# Binding a sheet and its flanking loops on RutC

The site on aminoacrylate peracid reductase RutC poses a mixed chemical problem. Its strands display small and nonpolar side chains interspersed with hydroxyl groups, while the surrounding loops offer exposed backbone and occasional charge. A binder must cover the greasy surface without leaving polar groups unpartnered.

Target sequence: MARQIVFTPKAAKPPATYSQAVKAAGLVFVSGTAPTDPITGALSGSTIQDQTRQCLANIQAILEEAGSSLDKIVSATVVLADEDDFAGMNEEWLKWFPSNPPARQGAKLPVRIPGLKVSIAAIAEA

The starting binder is an 84-residue minibinder with three helices: SEEEAEERPVQQYMGVFAGLTIPQLEEVVSVLQEMLDDLHAILGRLEADGNADPFDIDDTKVQIFEANFPFEAAQRVLAQKRAQ

Folding the sequences together gives this model.
């Protein structure tokens, strides 16, 4: 079955033609989402909280374009450059998921990107 | 260890996929394979371009890293269901 491509200018544009998300099997697979401001194209702020907020705002926009929503996320991976940022990331995360949070696991960023503290990928129900 | 840390996201995604049928899992594996193939092609083009922005190269590497977790999970669940 061919996948359905999702794109919105309300989230950061990927640097190439790969998709912000794809829909398949009743799920929305949101690509790893950097904390890039969709208006300026630059990383949003210098704190882990600012960057977490921007990642989640981008994911929200992508999911809404797909006909989904943040509360339909079933699983997420939060990839951190620095493990010491877990508490700050979690502080912002809890503002977005105050109840019934999605399943979440962490991993360490595999490369060092100057200024980038976090990337988030997610799967939601369509 | 890093191996244990990277196993946790795979195990979590396996939980998401456990309720899917074999045809649904085949669709998920196919879609994720296409996504990874596209990302590898993009990375190859960027690395061959002498003027590519290093951020785009490294972002593409992060995309591949993140996509491999659900891809590995879907393959494992599919294999398990086929063996039953």
């Amino acid at each position: 079955m061919a996948r359905q491509i999702v794109f919105t200018p309300k989230a950061a544009k990927p640097p190439a033609t790969y998709s912000q998300a794809v829909k398949a099997a009743g799920l929305v697979f949101v690509s790893g989402t950097a904390p890039t401001d969709p208006i300026t194209g630059a990383l949003s702020g210098s704190t882990i909280q600012d960057q977490t907020r921007q990642c989640l705002a981008n994911i929200q926009a992508i999911l809404e374009e797909a006909g989904s929503s943040l509360d339909k996320i079933v699983s997420a991976t939060v990839v951190l450059a620095d493990e010491d940022d877990f508490a700050g990331m979690n502080e912002e995360w809890l503002k977005w998921f105050p109840s019934n949070p999605p399943a979440r696991q962490g991993a360490k960023l595999p490369v060092r990107i100057p200024g980038l503290k976090v990337s988030i990928a997610a799967i939601a129900e369509a | 260890s890093e191996e244990e840390a990277e196993e946790r996201p795979v195990q979590q995604y396996m939980g998401v996929f456990a309720g899917l049928t074999i045809p649904q899992l085949e669709e998920v594996v196919s879609v994720l394979q296409e996504m990874l193939d596209d990302l590898h092609a993009i990375l190859g083009r960027l690395e061959a371009d002498g003027n590519a922005d290093p951020f785009d190269i490294d972002d593409t590497k992060v995309q591949i890293f993140e996509a491999n977790f659900p891809f590995e999970a879907a393959q494992r669940v599919l294999a398990q269901k086929r063996a039953q």

All structures and outcomes here come from a structural model, so they are plausible predictions that no experiment has checked. Each variant is built on and compared with the reference, the best design so far. Edits are always in the binder.

## Helix 2 and the edge of helix 3

The first variant has leucine in place of Glu27, glutamine in place of Val31 and valine in place of Ile42. Glu27 touches target Met1, Ala24 and Ala25, hydrogen-bonding to the Ala25 backbone. Val31 rests on target Arg3, Val22 and Ala24, and Ile42 on target Ala16 and Tyr18. Predicted affinity is far lower. The model finds no reliable pose, so the cause is unclear.

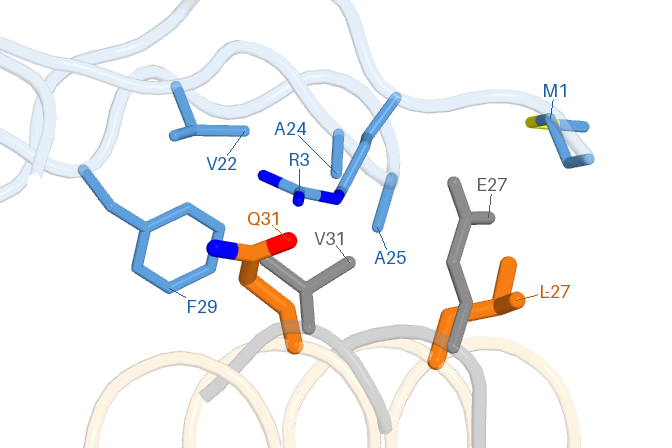
Glutamine in place of Val31 and leucine in place of Glu27, with old side chains gray, new ones orange and target residues, including Arg3, Val22 and Ala25, blue. The close-ups each come from a single predicted structure, whose polar contacts are dashed; a bond that most other predictions lack is treated as absent in the text.

Another variant combines aspartate in place of Glu27, histidine in place of Asp58 and alanine in place of Phe65. Asp58 lies against target Val111 and Ile113, and Phe65 covers target Val79, Ala107 and Pro110. It ranks far lower, again without a dependable pose. Losing the ring may contribute, but the edits cannot be separated.

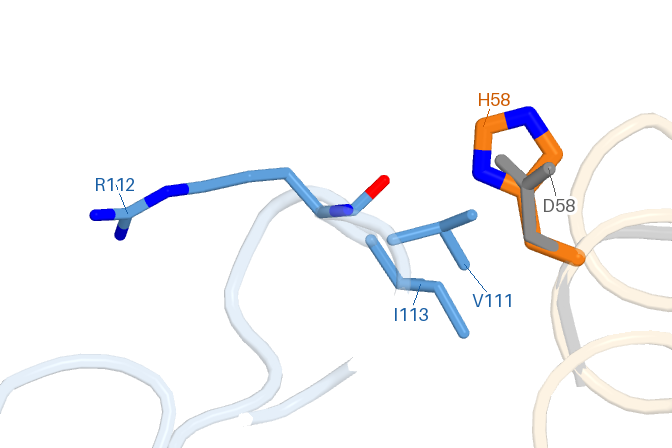
Histidine in place of Asp58, beside target Val111, Arg112 and Ile113.

Glutamate in place of Gln24 adds a charge to a side chain that touches target Ala25. Predicted affinity is about the same. The contact persists, and binder Gln12 gains a hydrogen bond to the target's Gln105 backbone. The old amide seems dispensable.

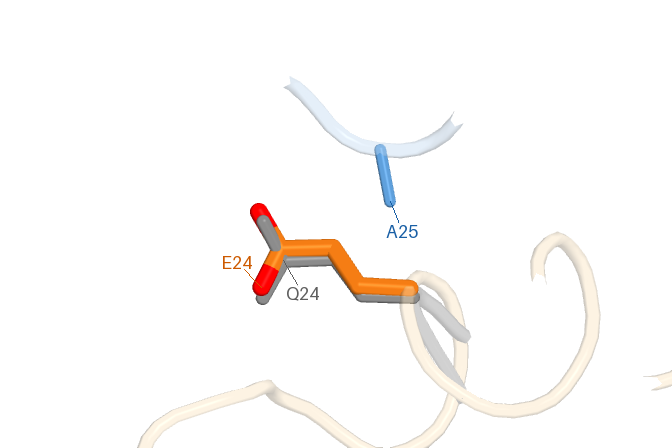
Glutamate in place of Gln24, next to target Ala25.

Tryptophan in place of Glu27 comes with glutamine in place of Glu34 and isoleucine in place of Phe65. These alter the Glu27 and Phe65 contacts described above and a salt bridge from Glu34 to target Arg3. The combination is expected to reduce affinity sharply. No trustworthy pose emerges to explain why.

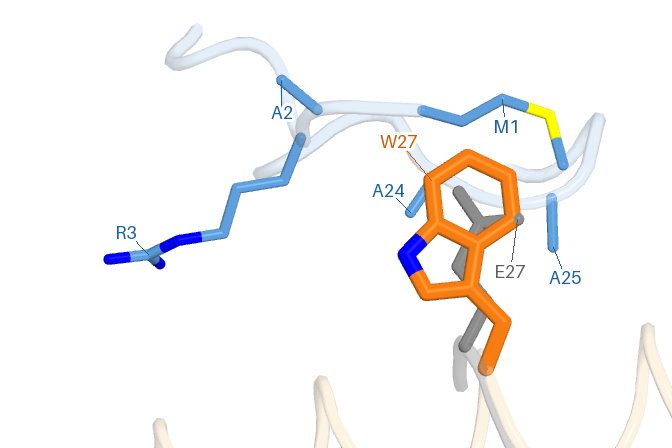
Tryptophan in place of Glu27, near target Met1, Ala24 and Ala25.

## The middle of helix 3 and the start of helix 2

Tryptophan in place of Asp59 replaces a small acid that hydrogen-bonds to target Tyr18. This is predicted to strengthen binding, and the variant becomes the reference. The new residue keeps a hydrogen bond to Tyr18 and packs against target Pro15, Gly32, Thr33, Ala34, Leu116 and Ser119. Binder Glu66 also gains a hydrogen bond to the target's Ala121 backbone. The broad indole ring probably fills a hollow that aspartate leaves open.

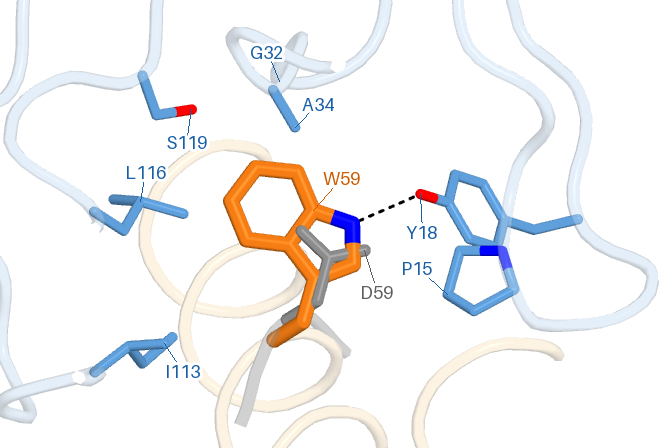
Tryptophan in place of Asp59, among target Pro15, Tyr18, Gly32, Ala34 and Leu116.

With proline in place of Glu27, the edit returns to the contact with target Met1, Ala24 and Ala25. The variant ranks lower. Proline touches Met1 and Ala25 but makes no hydrogen bond, and distant binder Gln12 loses its bonds to target Ser75 and Ala76. The rigid ring may change how the whole binder sits.

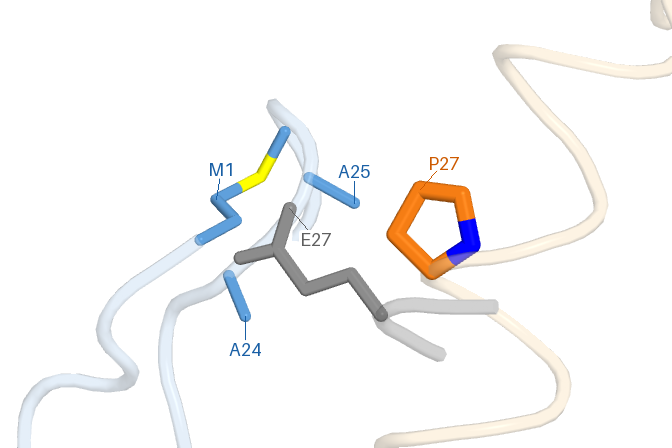
Proline in place of Glu27, by target Met1, Ala24 and Ala25.

Glutamine in place of Glu27 offers those same target residues a neutral side chain of similar length. Predicted affinity holds steady. Packing on Ala24 and Ala25 remains, while the Met1 contact and the hydrogen bond go, suggesting that neither these nor the charge is essential.

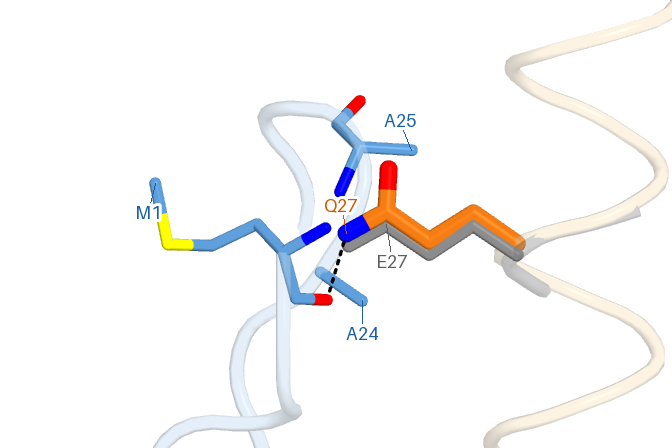
Glutamine in place of Glu27, facing target Met1, Ala24 and Ala25.

The following variant has histidine in place of Leu20, asparagine in place of Gln24 and alanine in place of Leu32. Leu20, in a loop, grazes target Ala25 and Leu27. Gln24 touches target Ala25, and Leu32 packs against target Phe29. The set is predicted to weaken binding. His20 meets target Leu27 and Asn24 hydrogen-bonds to the target's Ala25 backbone, but binder Ala32 makes no lasting contact, and binder Phe17 leaves target Phe29 and Ile123. Thinner coverage of this nonpolar patch is a plausible cause.

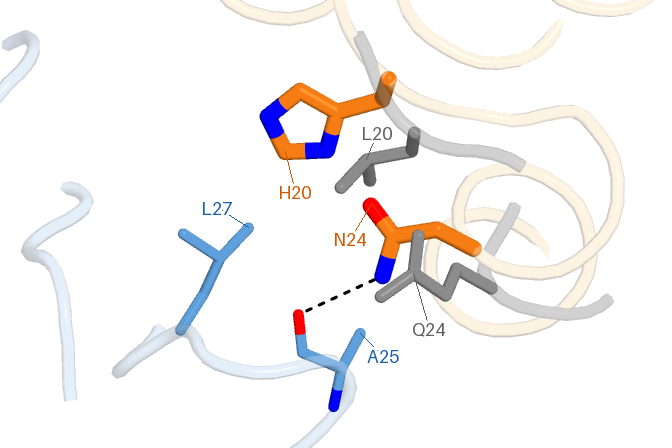
Histidine in place of Leu20 and asparagine in place of Gln24, near target Ala25 and Leu27.

## Contacts across the sheet

One variant joins asparagine in place of Phe17, aspartate in place of Gln63 and isoleucine in place of Phe65. Phe17 sits on target Leu27, Phe29 and Ile123. Gln63 touches target Tyr18 and hydrogen-bonds to the target's Gly32 backbone, and Phe65 spans target Val79, Ala107 and Pro110. Predicted affinity is much lower. Asn17 meets target Val74 instead, Asp63 keeps only Tyr18, and Ile65 only Pro110. Lost aromatic packing and the missing bond to Gly32 may all contribute.

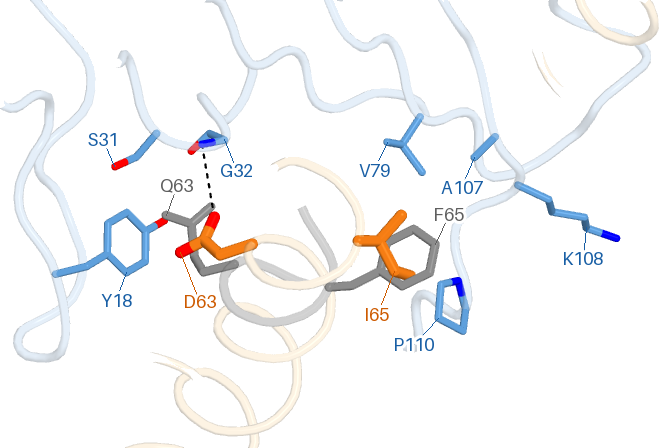
Aspartate in place of Gln63 and isoleucine in place of Phe65, with target Tyr18, Gly32, Val79 and Pro110.

Phenylalanine in place of Leu32 is paired with leucine in place of Met35 and tyrosine in place of Asp56. The old residues touch target Phe29, Val22 and, faintly, Pro15, respectively. These edits are expected to reduce affinity. The new rings pack on Phe29 and Pro15, but Leu35 only brushes target Tyr18, and binder Val31 loses target Arg3 and Ala24. Helix 2 may fit less closely.

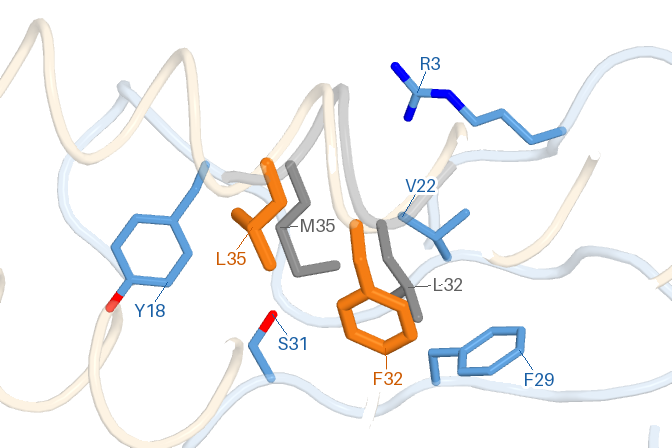
Leucine in place of Met35 and phenylalanine in place of Leu32, near target Tyr18, Val22 and Phe29.

Next come lysine in place of Glu27, arginine in place of Glu34 and glutamine in place of Phe69. The acids engage the target's Ala25 region and Arg3, respectively, while Phe69 covers target Thr77 and Ala107. The variant ranks much lower. Lys27 touches only target Ala24, Gln69 hardly reaches the sheet, and Arg34 brings positive charge close to Arg3, which also loses its salt bridge with binder Asp38. Repulsion and lost packing are both likely factors.

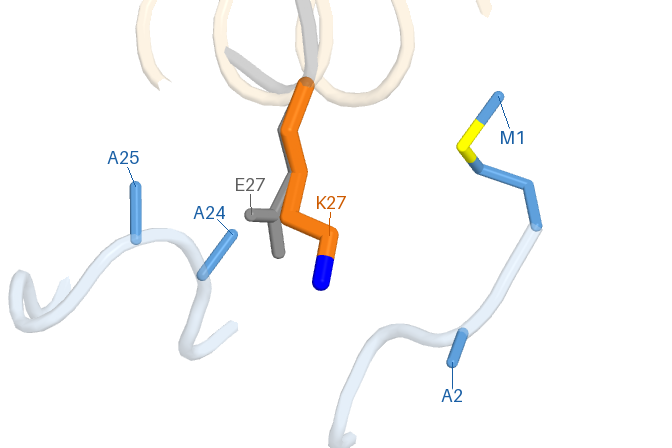
Lysine in place of Glu27, beside target Met1, Ala24 and Ala25.

Glycine in place of Phe17, tryptophan in place of Leu20 and leucine in place of Phe69 are tried together. Phe17 and Leu20 both adjoin target Leu27, and Phe69 lies over target Thr77 and Ala107. This is predicted to weaken binding greatly. Trp20 packs on Leu27, but Gly17 has no stable contact, Leu69 only skims the surface, and helix 1 loses contacts with target Ser75 and Gln105. A ring in the loop apparently cannot make up for those removed.

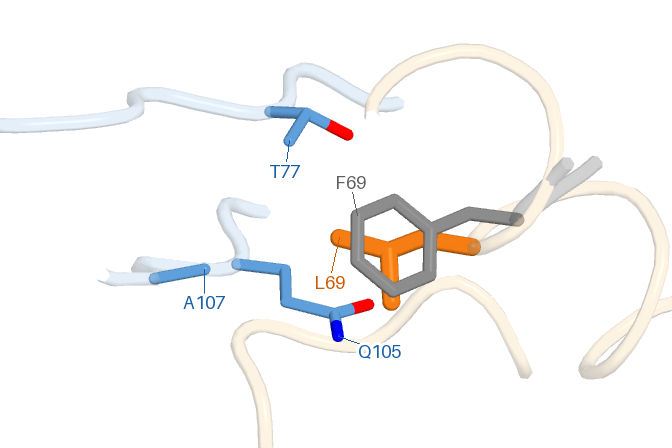
Leucine in place of Phe69, over target Thr77, Gln105 and Ala107.

## Helix 3 beside the target's Pro110 loop

Tyrosine in place of Phe65 adds a hydroxyl to the ring covering target Val79, Ala107 and Pro110. Predicted affinity barely moves. The tyrosine gives up Val79 and hydrogen-bonds to the target's Lys108 backbone, perhaps an even trade.

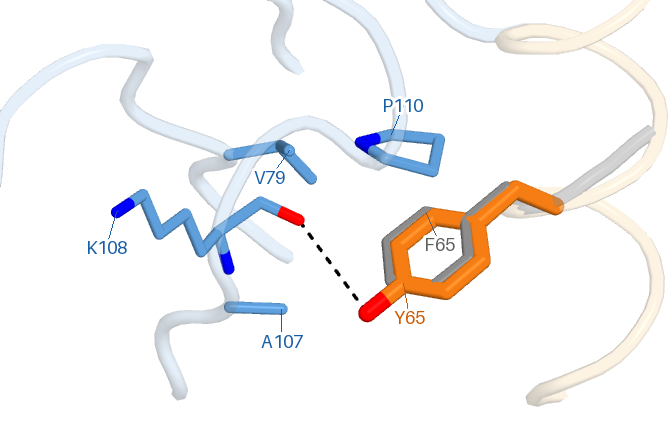
Tyrosine in place of Phe65, with target Val79, Ala107, Lys108 and Pro110.

Alanine in place of Val62 trims a side chain resting on target Leu109 and Pro110. The variant ranks level with the reference. Alanine makes only glancing contact, but binder Lys61 now packs on target Val111, which may compensate.

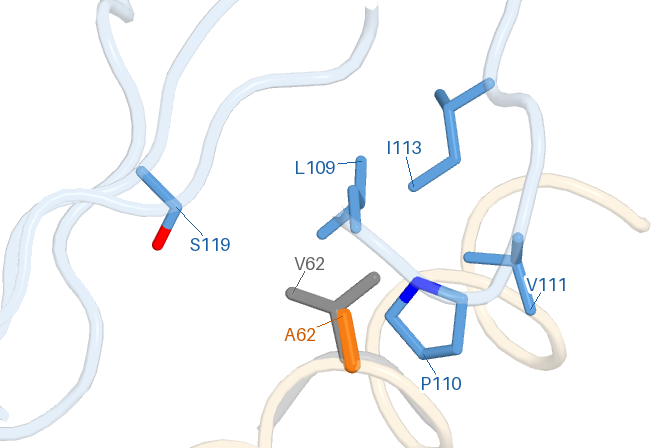
Alanine in place of Val62, near target Leu109, Pro110 and Val111.

## Helix 2 and the target's amino terminus

This variant has alanine in place of Glu27, serine in place of Val28 and serine in place of Glu34. The old residues contact the target's Ala25 region, Phe29 and Arg3, respectively. Predicted affinity is essentially unchanged. Ala27 touches target Met1, Ser28 still meets Phe29, and Ser34 hydrogen-bonds to Arg3. The salt bridge from binder Asp38 also disappears, so ion pairing here seems to add little.

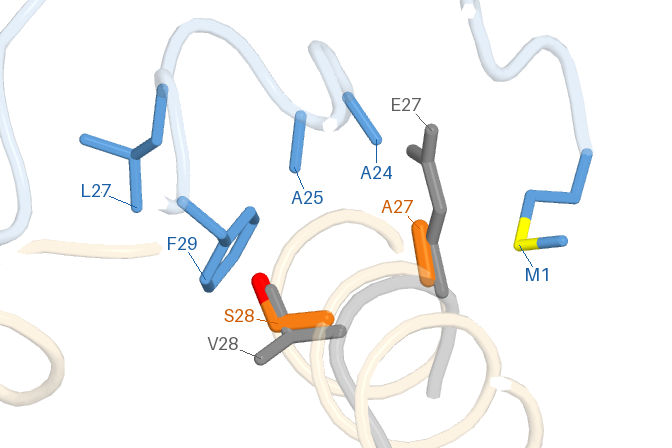
Alanine in place of Glu27 and serine in place of Val28, near target Met1, Ala25 and Phe29.

Histidine in place of Ala5 accompanies tryptophan in place of Gln24 and leucine in place of Asp38. Ala5 grazes target Gly106, Gln24 touches target Ala25, and Asp38 pairs with target Arg3. The trio is expected to reduce affinity substantially. His5 and Trp24 keep the same partners, while Leu38 meets target Tyr18. Binder Phe17 loses target Phe29, and Glu27 loses its hydrogen bond. The added bulk may displace helix 2, though no edit is isolated.

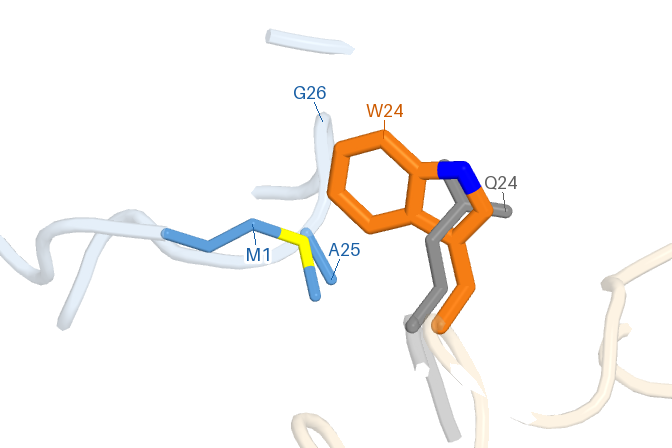
Tryptophan in place of Gln24, beside target Met1, Ala25 and Gly26.

Proline in place of Glu34 changes a salt-bridge partner of target Arg3. The ranking stays about the same. Pro34 scarcely reaches the arginine, again suggesting that this bridge is optional. The contacts do not explain why the helix tolerates proline here.

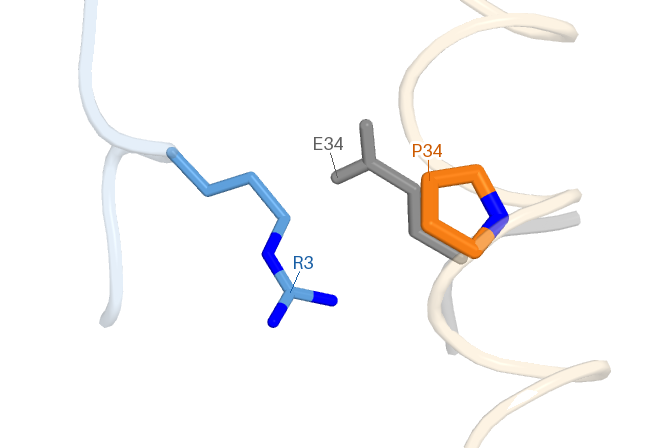
Proline in place of Glu34, near target Arg3.

## Helices 1 and 3 on the central strands

Proline in place of Glu66 alters a residue that packs on target Val79 and Ala121 and hydrogen-bonds to target Ser119 and the Ala121 backbone. Predicted affinity is far lower. Proline only brushes target Thr77 and Val79, and binder Trp59 loses target Gly32. The missing hydrogen bonds, a distorted helix or both could be responsible.

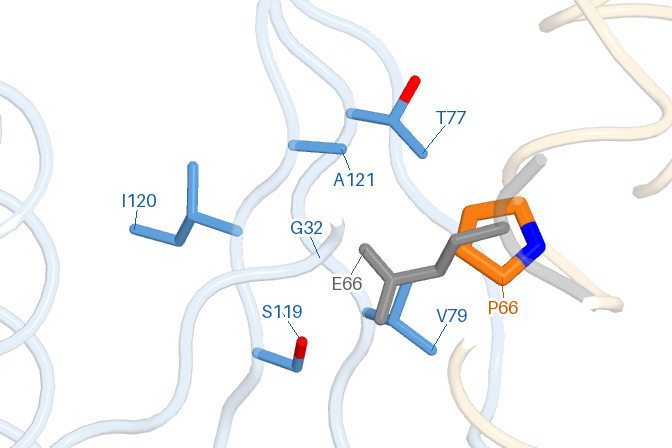
Proline in place of Glu66, with target Thr77, Val79, Ser119 and Ala121.

A further variant has isoleucine in place of Pro9, glutamate in place of Asp38 and glutamine in place of Glu66. In the reference, Pro9 touches target Gln105, Asp38 pairs with target Arg3, and Glu66 engages target Val79, Ser119 and Ala121. The edits are expected to enhance affinity, and this variant becomes the reference. Ile9 spreads over target Thr77, Gln105 and Ala107, Glu38 keeps the salt bridge, and Gln66 retains Val79 and the bond to Ser119. Binder Phe69 loses its packing, and Phe65 leaves Val79. Broader coverage by isoleucine and a neutral side chain that is easier to bury may both help, but their shares are unknown.

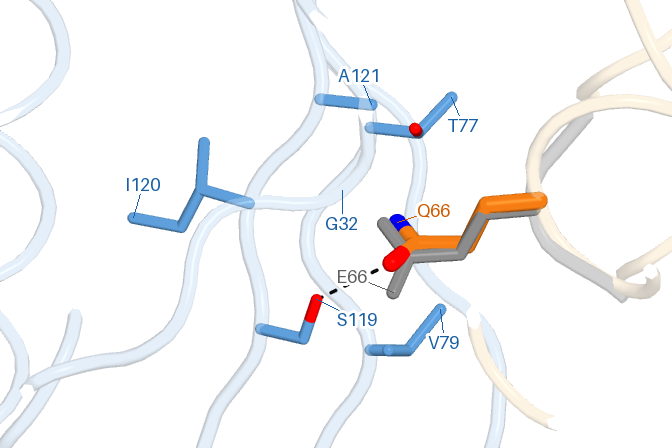
Glutamine in place of Glu66, with target Val79, Ser119 and Ala121.

## The resulting interface

The best design carries Ile9, Glu38, Trp59 and Gln66. It ranks far above the start, and its modelled interface is confident.

Final sequence: SEEEAEERIVQQYMGVFAGLTIPQLEEVVSVLQEMLDELHAILGRLEADGNADPFDIDWTKVQIFQANFPFEAAQRVLAQKRAQ

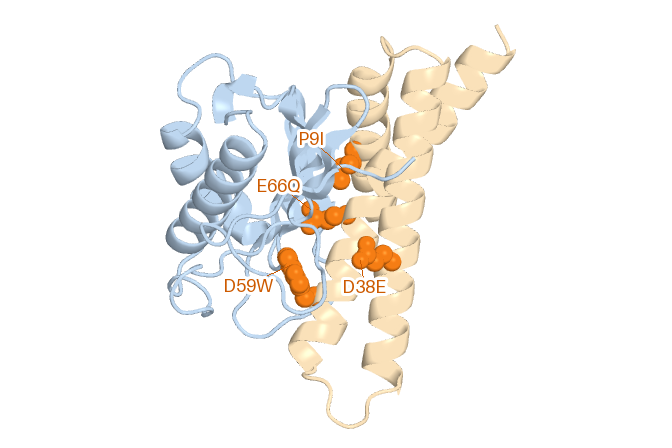
The final complex, with the target pale blue, the binder pale orange and side chains that differ from the start as orange spheres.

## What the target wants from a binder

The predictions favor tryptophan at binder position 59, filling the hollow by target Gly32, Ala34 and Leu116. This is the only gain traced to a single edit. They also favor a long hydrogen-bonding side chain at binder position 66, reaching target Ser119, with glutamine there and isoleucine at position 9 supported as part of a combination.

Binder Phe17 and Leu32 cover the nonpolar patch around target Phe29, and phenylalanine or tyrosine suits position 65, against target Pro110. Variants that shrink these residues rank lower, although always alongside other edits. Binder Gln12, Tyr13 and Gln63 supply hydrogen bonds to the target's strands and Gly32 backbone, but are not tested individually.

Binder positions 24, 27, 28, 34 and 62 accept some smaller or similar side chains, and the salt bridges to target Arg3 appear optional. The predictions argue against proline at binder positions 27 and 66 and, less certainly, against positive charge facing Arg3 or added bulk at the start of helix 2.